The surface this binder covers is a helical face and a neighbouring loop on a SufE family protein from a Gammaproteobacteria bacterium. The binder, a 79-residue miniprotein, meets it with its third and fourth helices and the loop between them. All structures and binding effects here are computed predictions, not measurements.

Target sequence: MDIETFVANFEFLGDWDQRYAYITELGTRLPHMDEALKTEPNRVQGCMSKVWVTGGPHPNDPHRVHLLAEGEGPIVQGLVALLVMIYQDKTPDEIAAIDIDEMFVRLGLDEHLSPNRHIGMYAMVRMIQDIAQKVATTG

Starting binder: MDERLKKLDEILDKKKIDKEDKEEAMSLMKELIEEYKDDHPEEKIKHIEGMLEAFKASKRPKHDREIIKIIRDALKELQ

Modelled complex:
Amino acid sequence: MDIETFVANFEFLGDWDQRYAYITELGTRLPHMDEALKTEPNRVQGCMSKVWVTGGPHPNDPHRVHLLAEGEGPIVQGLVALLVMIYQDKTPDEIAAIDIDEMFVRLGLDEHLSPNRHIGMYAMVRMIQDIAQKVATTG
Amino acid sequence: MDERLKKLDEILDKKKIDKEDKEEAMSLMKELIEEYKDDHPEEKIKHIEGMLEAFKASKRPKHDREIIKIIRDALKELQ
Repeated sequence: MDIETFVANFEFLGDWDQRYAYITELGTRLPHMDEALKTEPNRVQGCMSKVWVTGGPHPNDPHRVHLLAEGEGPIVQGLVALLVMIYQDKTPDEIAAIDIDEMFVRLGLDEHLSPNRHIGMYAMVRMIQDIAQKVATTG
Repeated sequence: MDERLKKLDEILDKKKIDKEDKEEAMSLMKELIEEYKDDHPEEKIKHIEGMLEAFKASKRPKHDREIIKIIRDALKELQ
């Protein structure tokens, strides 16, 4: 499922219980990370929940960034899956151009995420941007 | 109590937290982290640093008060 289909379905849902359930369902589709990759260097700092992210050049298209991520807990995993869906398999330039603030406003998440989850989401976004920058410079 | 923590409390007491208040809060937070980081476990310091970096990346002011409060509370644990 791509981000545009997700947004269309998400906006159709009338209440936030259904929207959070949809986010949680999205999280069930995100592959679990190999435990060997759940290391301190891959851990997203500033999150109250445990979240890991890593990535590098896509094996079949090295101009694109391929991400691996996992978070502990159903809602956190859903939010992680959402960020992966937004950023996955994009070029570093495309990643730099994404206005994540606008996306959170469009989805209403800036109003409905707790401050701790807000901090955690931006901490993960920053780490994704750092991964993308490394792909761009080693590329 | 550290004077910079008192200043963060003064910022939190304002009716509205504007861009200058956010920048002052971030500067105070950075100073507090740098002063106390060698006296505490690296994991704890990295967590607080990660929150500060995420706060710098956030462009929406709606959550500024609550984020400042969360980071200020974590910084109080360094005293």

The target's loop runs from Gln45 to Met48. Its helices present Pro115, Ile119, Tyr122 and Ala123, along with charged residues such as Asp101, Asp110 and Arg126. Each variant changes the incumbent, the best binder so far, and is compared with it.

## Variant 1

Problem. What do Ala57→Val and Ser58→Ala do to the predicted strength of the complex?

Solution. They strengthen it greatly, and both are kept. At the end of helix 3, Ala57 only grazed target Asp101 and Tyr122, whereas valine packs against target Tyr122, Val125 and Arg126. In the loop, Ala58 retains serine's contact with Tyr122. Added nonpolar packing probably outweighs binder Lys62's lost packing on target Glu111, though neither change is tested alone.

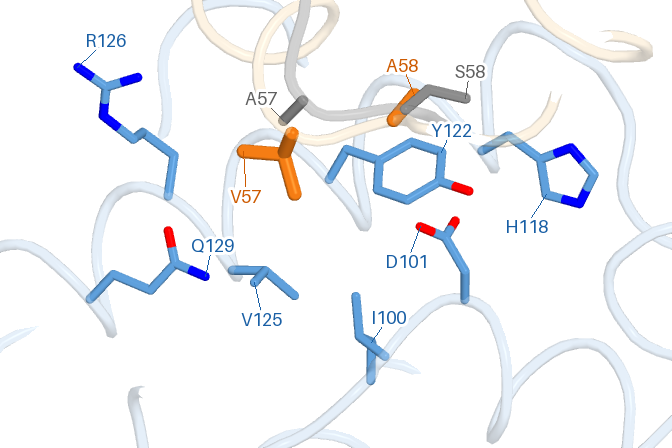
Ala57→Val and Ser58→Ala near target Tyr122, Val125 and Arg126, with old side chains gray, new ones orange and target residues blue. These views use one predicted model apiece and draw its polar contacts as dashes; some don't hold up in repeat predictions, and the text doesn't count them.

## Variant 2

Problem. Classify predicted binding after Arg72→Tyr as increased, decreased or unchanged.

Solution. Increased, and Tyr72 is kept. Neither side chain at this helix 4 position touches the target consistently, so the contacts do not explain the gain.

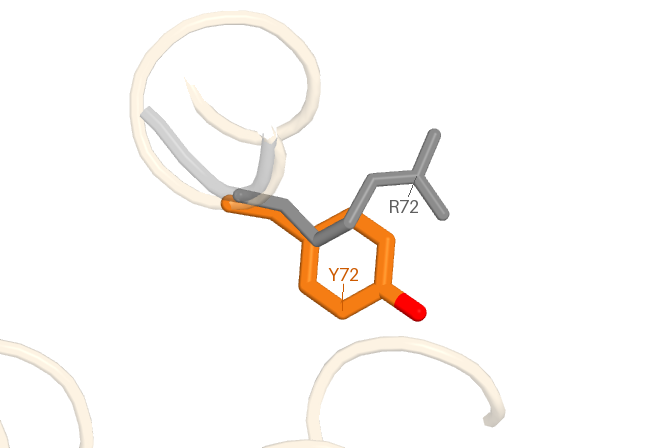
Arg72→Tyr, with no target residue close enough to draw.

## Variant 3

Problem. Would Met51→Leu and Arg60→Lys help or hurt the modelled interaction?

Solution. They hurt, and the incumbent stays. Leu51 in helix 3 still meets target Gly46 and Ile119, and Lys60 in the loop still meets target Asp101 and Val105. However, binder His47 loses target Cys47 and Met48, and binder His63 trades its hydrogen bond to target Asp110's backbone for one to Tyr122. Binder Glu66 gains a hydrogen bond to target His118, but the pair may seat the helices less well overall.

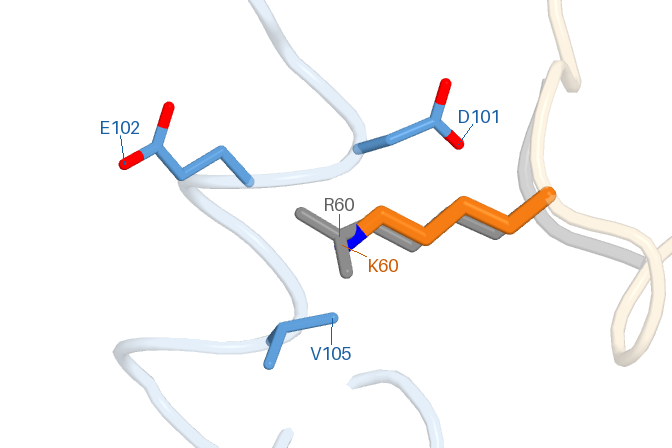
Arg60→Lys beside target Asp101, Glu102 and Val105.

## Variant 4

Problem. What do His47→Ile and Ala54→Trp do to the complex's computed strength?

Solution. They weaken it severely and are dropped. No reliable binding arrangement emerges. In the incumbent's helix 3, His47 lies along target Gly46, Cys47 and Met48, while Ala54 nestles against target Ile119, Tyr122 and Ala123. Tryptophan probably cannot fit there, though losing the histidine may also matter.

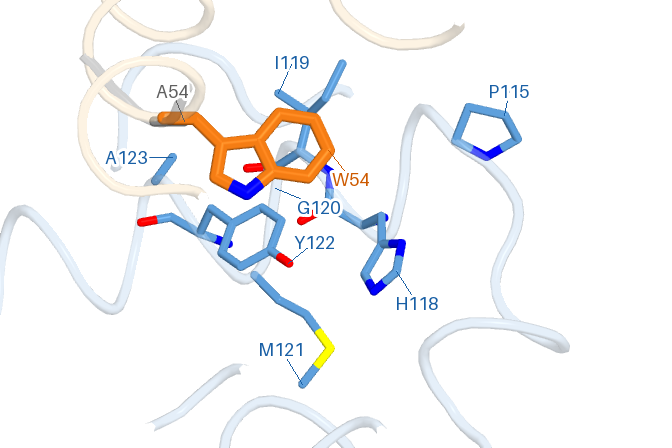
Ala54→Trp, laid onto the earlier pose, near target Ile119, Tyr122 and Ala123.

## Variant 5

Problem. With Lys59→Glu and Ile70→Val, is predicted binding increased, decreased or unchanged?

Solution. Decreased, so the incumbent stands. Loop residue 59 keeps its backbone hydrogen bond to target Asp101 but now puts a negative charge beside that acid, a plausible source of repulsion. In helix 4, the shorter Val70 keeps target Ile119 and loses Pro115. Binder Glu66 and Ile67 gain contacts with target His118 and Tyr122 respectively, while binder His63 loses its hydrogen bond.

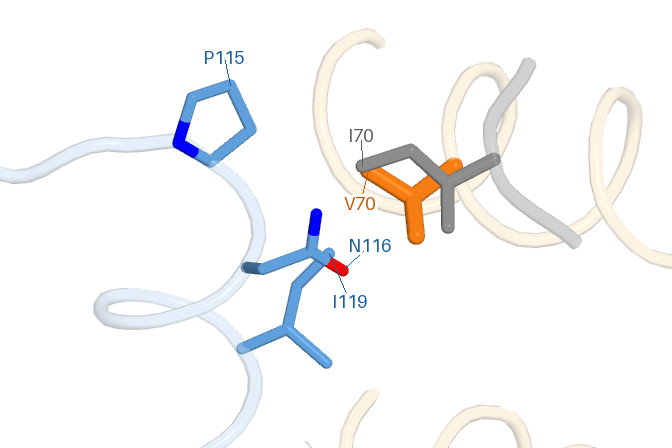
Ile70→Val beside target Pro115, Asn116 and Ile119.

## Variant 6

Problem. Are Val57→Asn and Ile70→Ala predicted to help or hurt the interaction?

Solution. They hurt badly and are discarded, with no dependable placement for the binder. Asparagine puts a polar amide where valine packed against target Tyr122, Val125 and Arg126, which probably suits that largely nonpolar contact poorly. Alanine also shortens the side chain that reached target Pro115 and Ile119, and the effects cannot be separated.

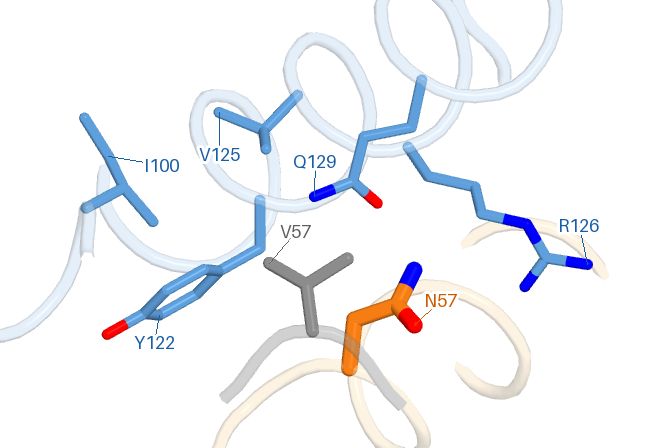
Val57→Asn near target Tyr122, Val125 and Arg126.

## Variant 7

Problem. How do Gly50→Ser and Met51→Ala affect the modelled strength of the complex?

Solution. They weaken it sharply, leaving its geometry uncertain, and neither is kept. Gly50 in helix 3 skims target Gln45, Gly46 and Ala123, so even serine may crowd the approach. Alanine, meanwhile, removes the long nonpolar chain that spanned target Gly46 and Ile119. Either could be responsible.

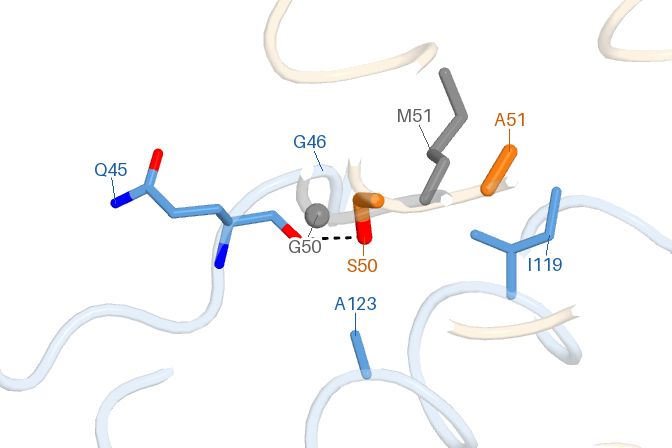
Gly50→Ser and Met51→Ala near target Gln45, Gly46, Ile119 and Ala123.

## Variant 8

Problem. Classify the predicted effect of His47→Tyr and Ala54→Met on binding.

Solution. Greatly decreased, with no convincing complex, so the incumbent remains. Tyrosine enlarges the ring that lay along the target's loop, and methionine lengthens the side chain facing target Ile119, Tyr122 and Ala123. Crowding is plausible, but as in variant 4, both positions change together.

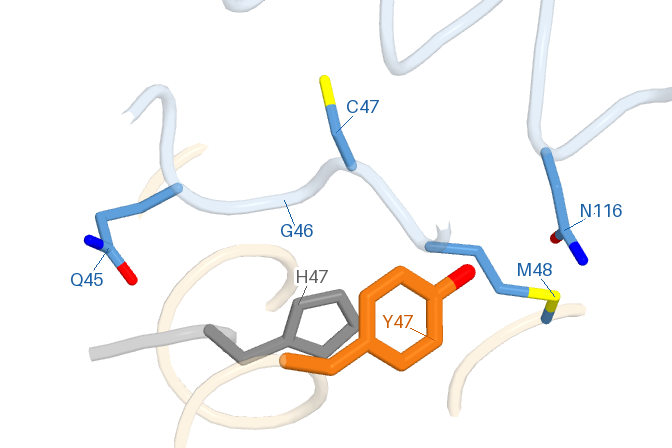
His47→Tyr beside target Gly46, Cys47 and Met48.

## Variant 9

Problem. Would Ala54→Ser and Lys62→Tyr help or hurt predicted binding?

Solution. They hurt and are dropped. Ser54 keeps alanine's partners but brings a hydroxyl into a mostly nonpolar site. In helix 4, Tyr62 packs on target Val105, Asp110 and His118, giving up lysine's salt bridges to Asp110 and Glu111. Binder His47 also loses target Cys47. Burying the hydroxyl or removing the charge may cost more than the new packing returns.

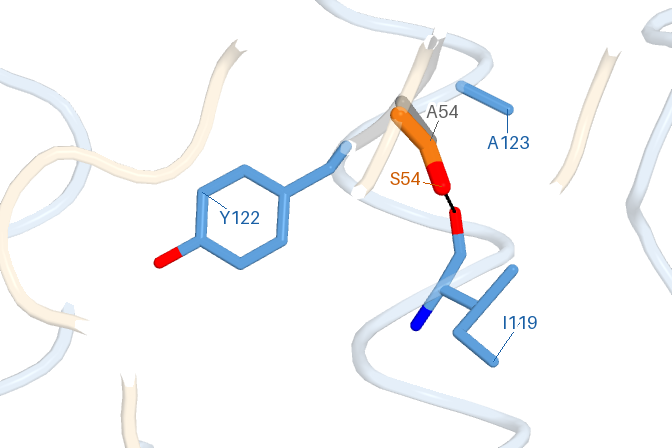
Ala54→Ser among target Ile119, Tyr122 and Ala123.

## Variant 10

Problem. What do Arg60→Thr and Lys62→Arg do to the complex's predicted strength?

Solution. Nothing notable, and the incumbent stays. Thr60 keeps target Asp101 but loses Val105, and binder His47 loses target Cys47. Arg62 preserves the salt bridges to target Asp110 and Glu111 and adds packing on Glu111. Either positive side chain seems to suit these acids.

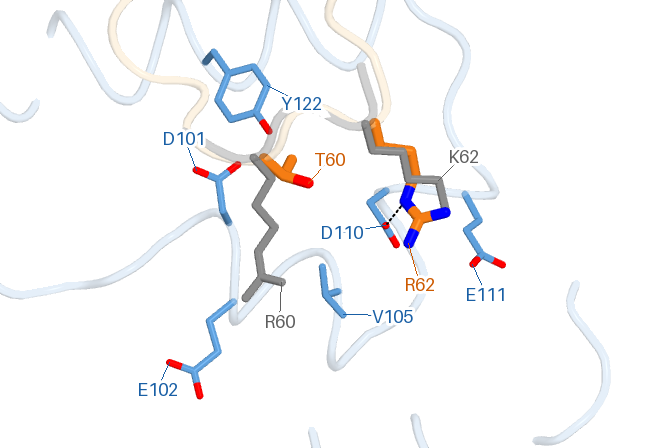
Lys62→Arg and Arg60→Thr near target Asp101, Val105, Asp110 and Glu111.

## Variant 11

Problem. Is computed binding increased, decreased or unchanged by Gly50→Ile and Arg60→Phe?

Solution. Sharply decreased, and both are discarded. The binder has no trustworthy placement. Isoleucine adds branched bulk where glycine passed close to the target's loop, and phenylalanine replaces a flexible, charged chain beside target Asp101 and Val105. Crowding at position 50 would agree with variant 7, but remains an inference.

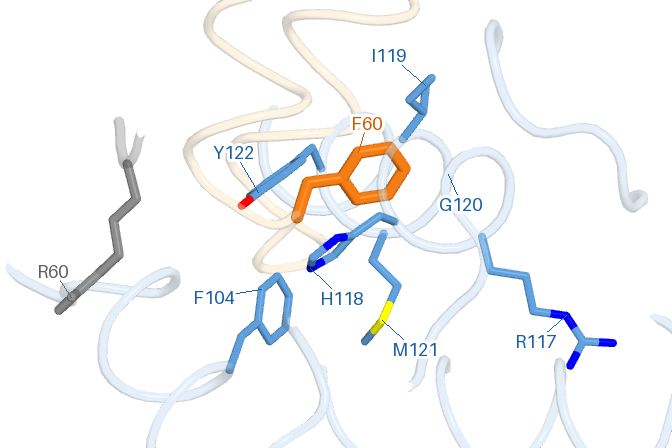
Arg60→Phe, laid onto the earlier pose, near target Phe104, His118 and Tyr122.

## Variant 12

Problem. Do Lys46→Arg and Glu53→Asp help or hurt the modelled interaction?

Solution. They hurt, so the incumbent holds. In helix 3, Arg46 keeps target Gln45 and adds a salt bridge to target Glu40. Asp53, one carbon shorter than glutamate, loses the salt bridge to target Arg126, and binder His47 loses target Cys47 and Met48. The right charge apparently also needs enough reach.

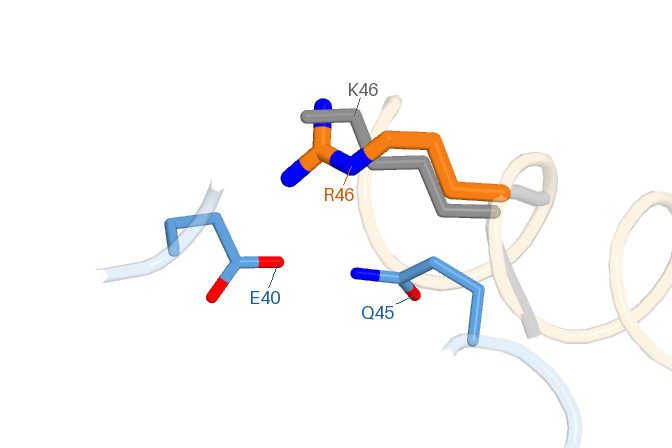
Lys46→Arg beside target Glu40 and Gln45.

## Variant 13

Problem. What do Lys16→Arg and Ile70→Val do to the computed strength of the complex?

Solution. They strengthen it, and both carry forward. Loop residue 16 makes no lasting target contact before or after. Val70 again keeps target Ile119 and loses Pro115, while binder Ile67 gains target Tyr122. These contacts do not clearly explain the gain, but valine's presence here suggests that Glu59 was the liability in variant 5.

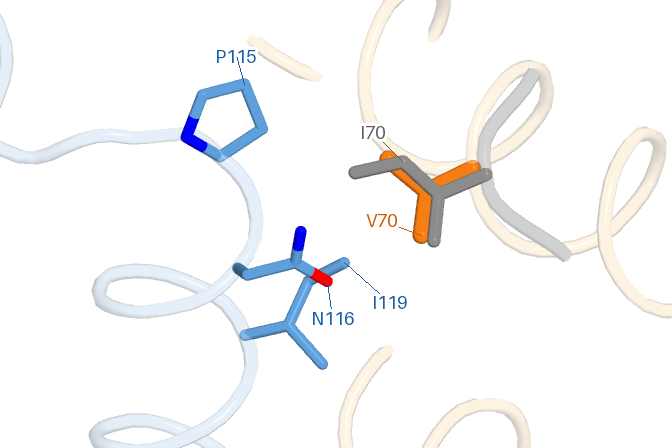
Ile70→Val near target Pro115, Asn116 and Ile119.

## Variant 14

Problem. Classify predicted binding after Glu53→Val and Ile67→Leu.

Solution. Greatly decreased, with no reliable arrangement, and neither is kept. Valine cannot form glutamate's salt bridge to target Arg126, while leucine reshapes the helix 4 side chain resting on target Ile119 and Tyr122. Variant 12 also lost that bridge and suffered, which suggests it matters without clearing Leu67.

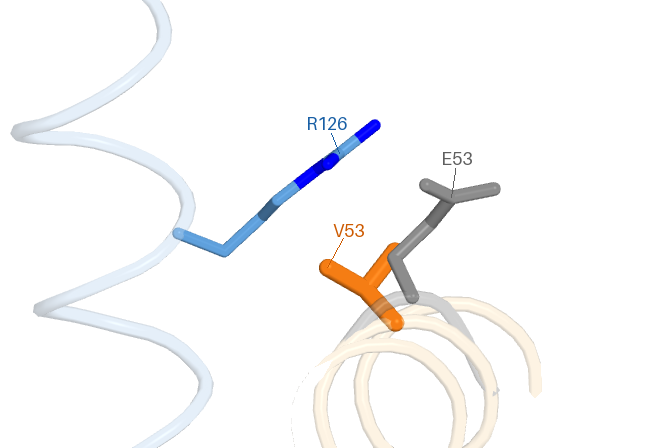
Glu53→Val, laid onto the earlier pose, beside target Arg126.

## Variant 15

Problem. Would Gly50→Ser and Val57→Ile help or hurt the predicted interaction?

Solution. They hurt greatly and are dropped, leaving the binder's position unresolved. Isoleucine adds only one carbon against target Tyr122, Val125 and Arg126, though that could overfill the site. Replacing Gly50 has now accompanied a large loss with different partner changes, making crowding near the target's loop the simpler inference.

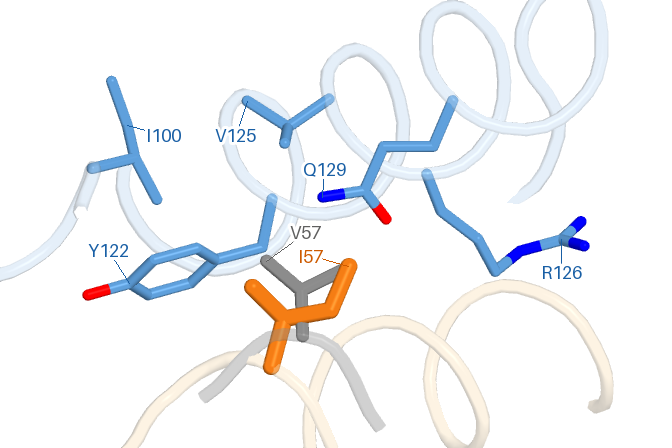
Val57→Ile near target Tyr122, Val125 and Arg126.

## Variant 16

Problem. What do Arg60→Asn and His63→Ile do to the modelled strength of the complex?

Solution. They strengthen it greatly, and both are kept. In this incumbent, Arg60 formed a salt bridge with target Asp99 and packed on Asp101 and Glu102; asparagine only brushes the surface. In helix 4, Ile63 retains histidine's contacts with target Asp110 and His118 and adds Tyr122.

Binder Ala54 regains target Ile119, and binder Glu66 hydrogen-bonds to target His118. Binder Lys62 loses its bridge to target Asp110, and binder Ile67 leaves Tyr122. Nonpolar packing on the tyrosine ring may repay those losses, but the credit belongs to the pair.

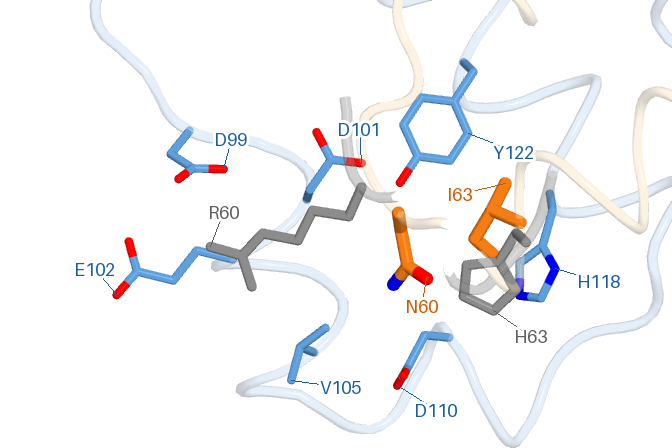
His63→Ile and Arg60→Asn near target Asp99, Asp101, Asp110, His118 and Tyr122.

## Variant 17

Problem. With Lys56→Met and Val70→Ala, is predicted binding increased, decreased or unchanged?

Solution. Essentially unchanged, so the incumbent stays. Met56 in helix 3 removes a positive charge near target Arg126, while Ala70 only grazes target Ile119. Binder Lys62 gains packing on target Glu111, but binder His47 loses target Met48 and binder Ile63 loses target Asp110. Reduced repulsion may offset reduced packing, or neither may matter much.

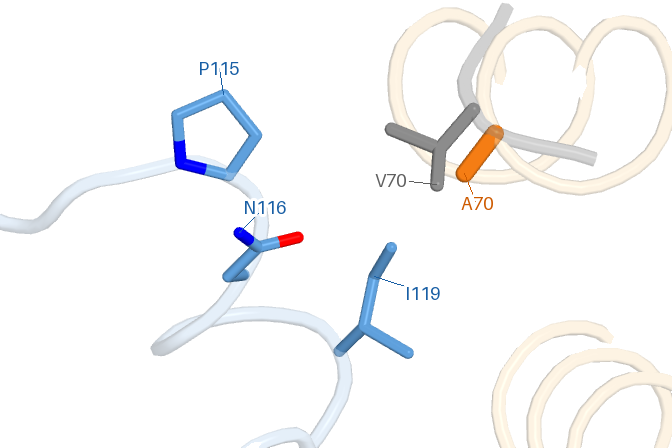
Val70→Ala beside target Pro115, Asn116 and Ile119.

## What this target wants

The best design is variant 16, predicted to bind far better than the start, with a confidently modelled interface. It carries Lys16→Arg, Ala57→Val, Ser58→Ala, Arg60→Asn, His63→Ile, Ile70→Val and Arg72→Tyr.

Final binder: MDERLKKLDEILDKKRIDKEDKEEAMSLMKELIEEYKDDHPEEKIKHIEGMLEAFKVAKNPKIDREIIKVIYDALKELQ

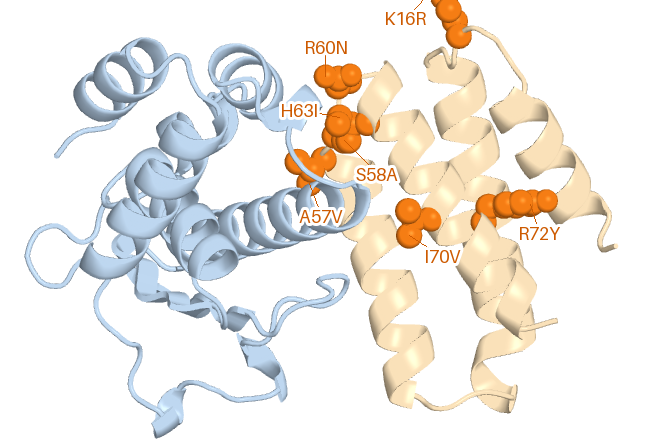
The final complex, with the target pale blue, the binder pale orange and side chains that differ from the start as orange spheres.

The predictions favor closely fitted nonpolar side chains around target Ile119 and Tyr122: binder Met51, Ala54, Val57, Ala58, Ile63 and Ile67. Both large gains add packing on Tyr122. They also favor keeping binder His47 along the target's loop and Gly50 where the chains pass closely. Binder positions 60 and 70 appear more tolerant.

Around this core, the predictions favor binder Glu53 reaching target Arg126, Glu66 hydrogen-bonding to target His118, and positive side chains at binder positions 46 and 62, near target Glu40 and Glu111 respectively. They argue against any side chain at binder position 50, bulk at 54, polar groups at 54 or 57, a shortened or uncharged residue at 53, and an acid at 59 beside target Asp101. Each of these warnings is an inference from changes made in pairs.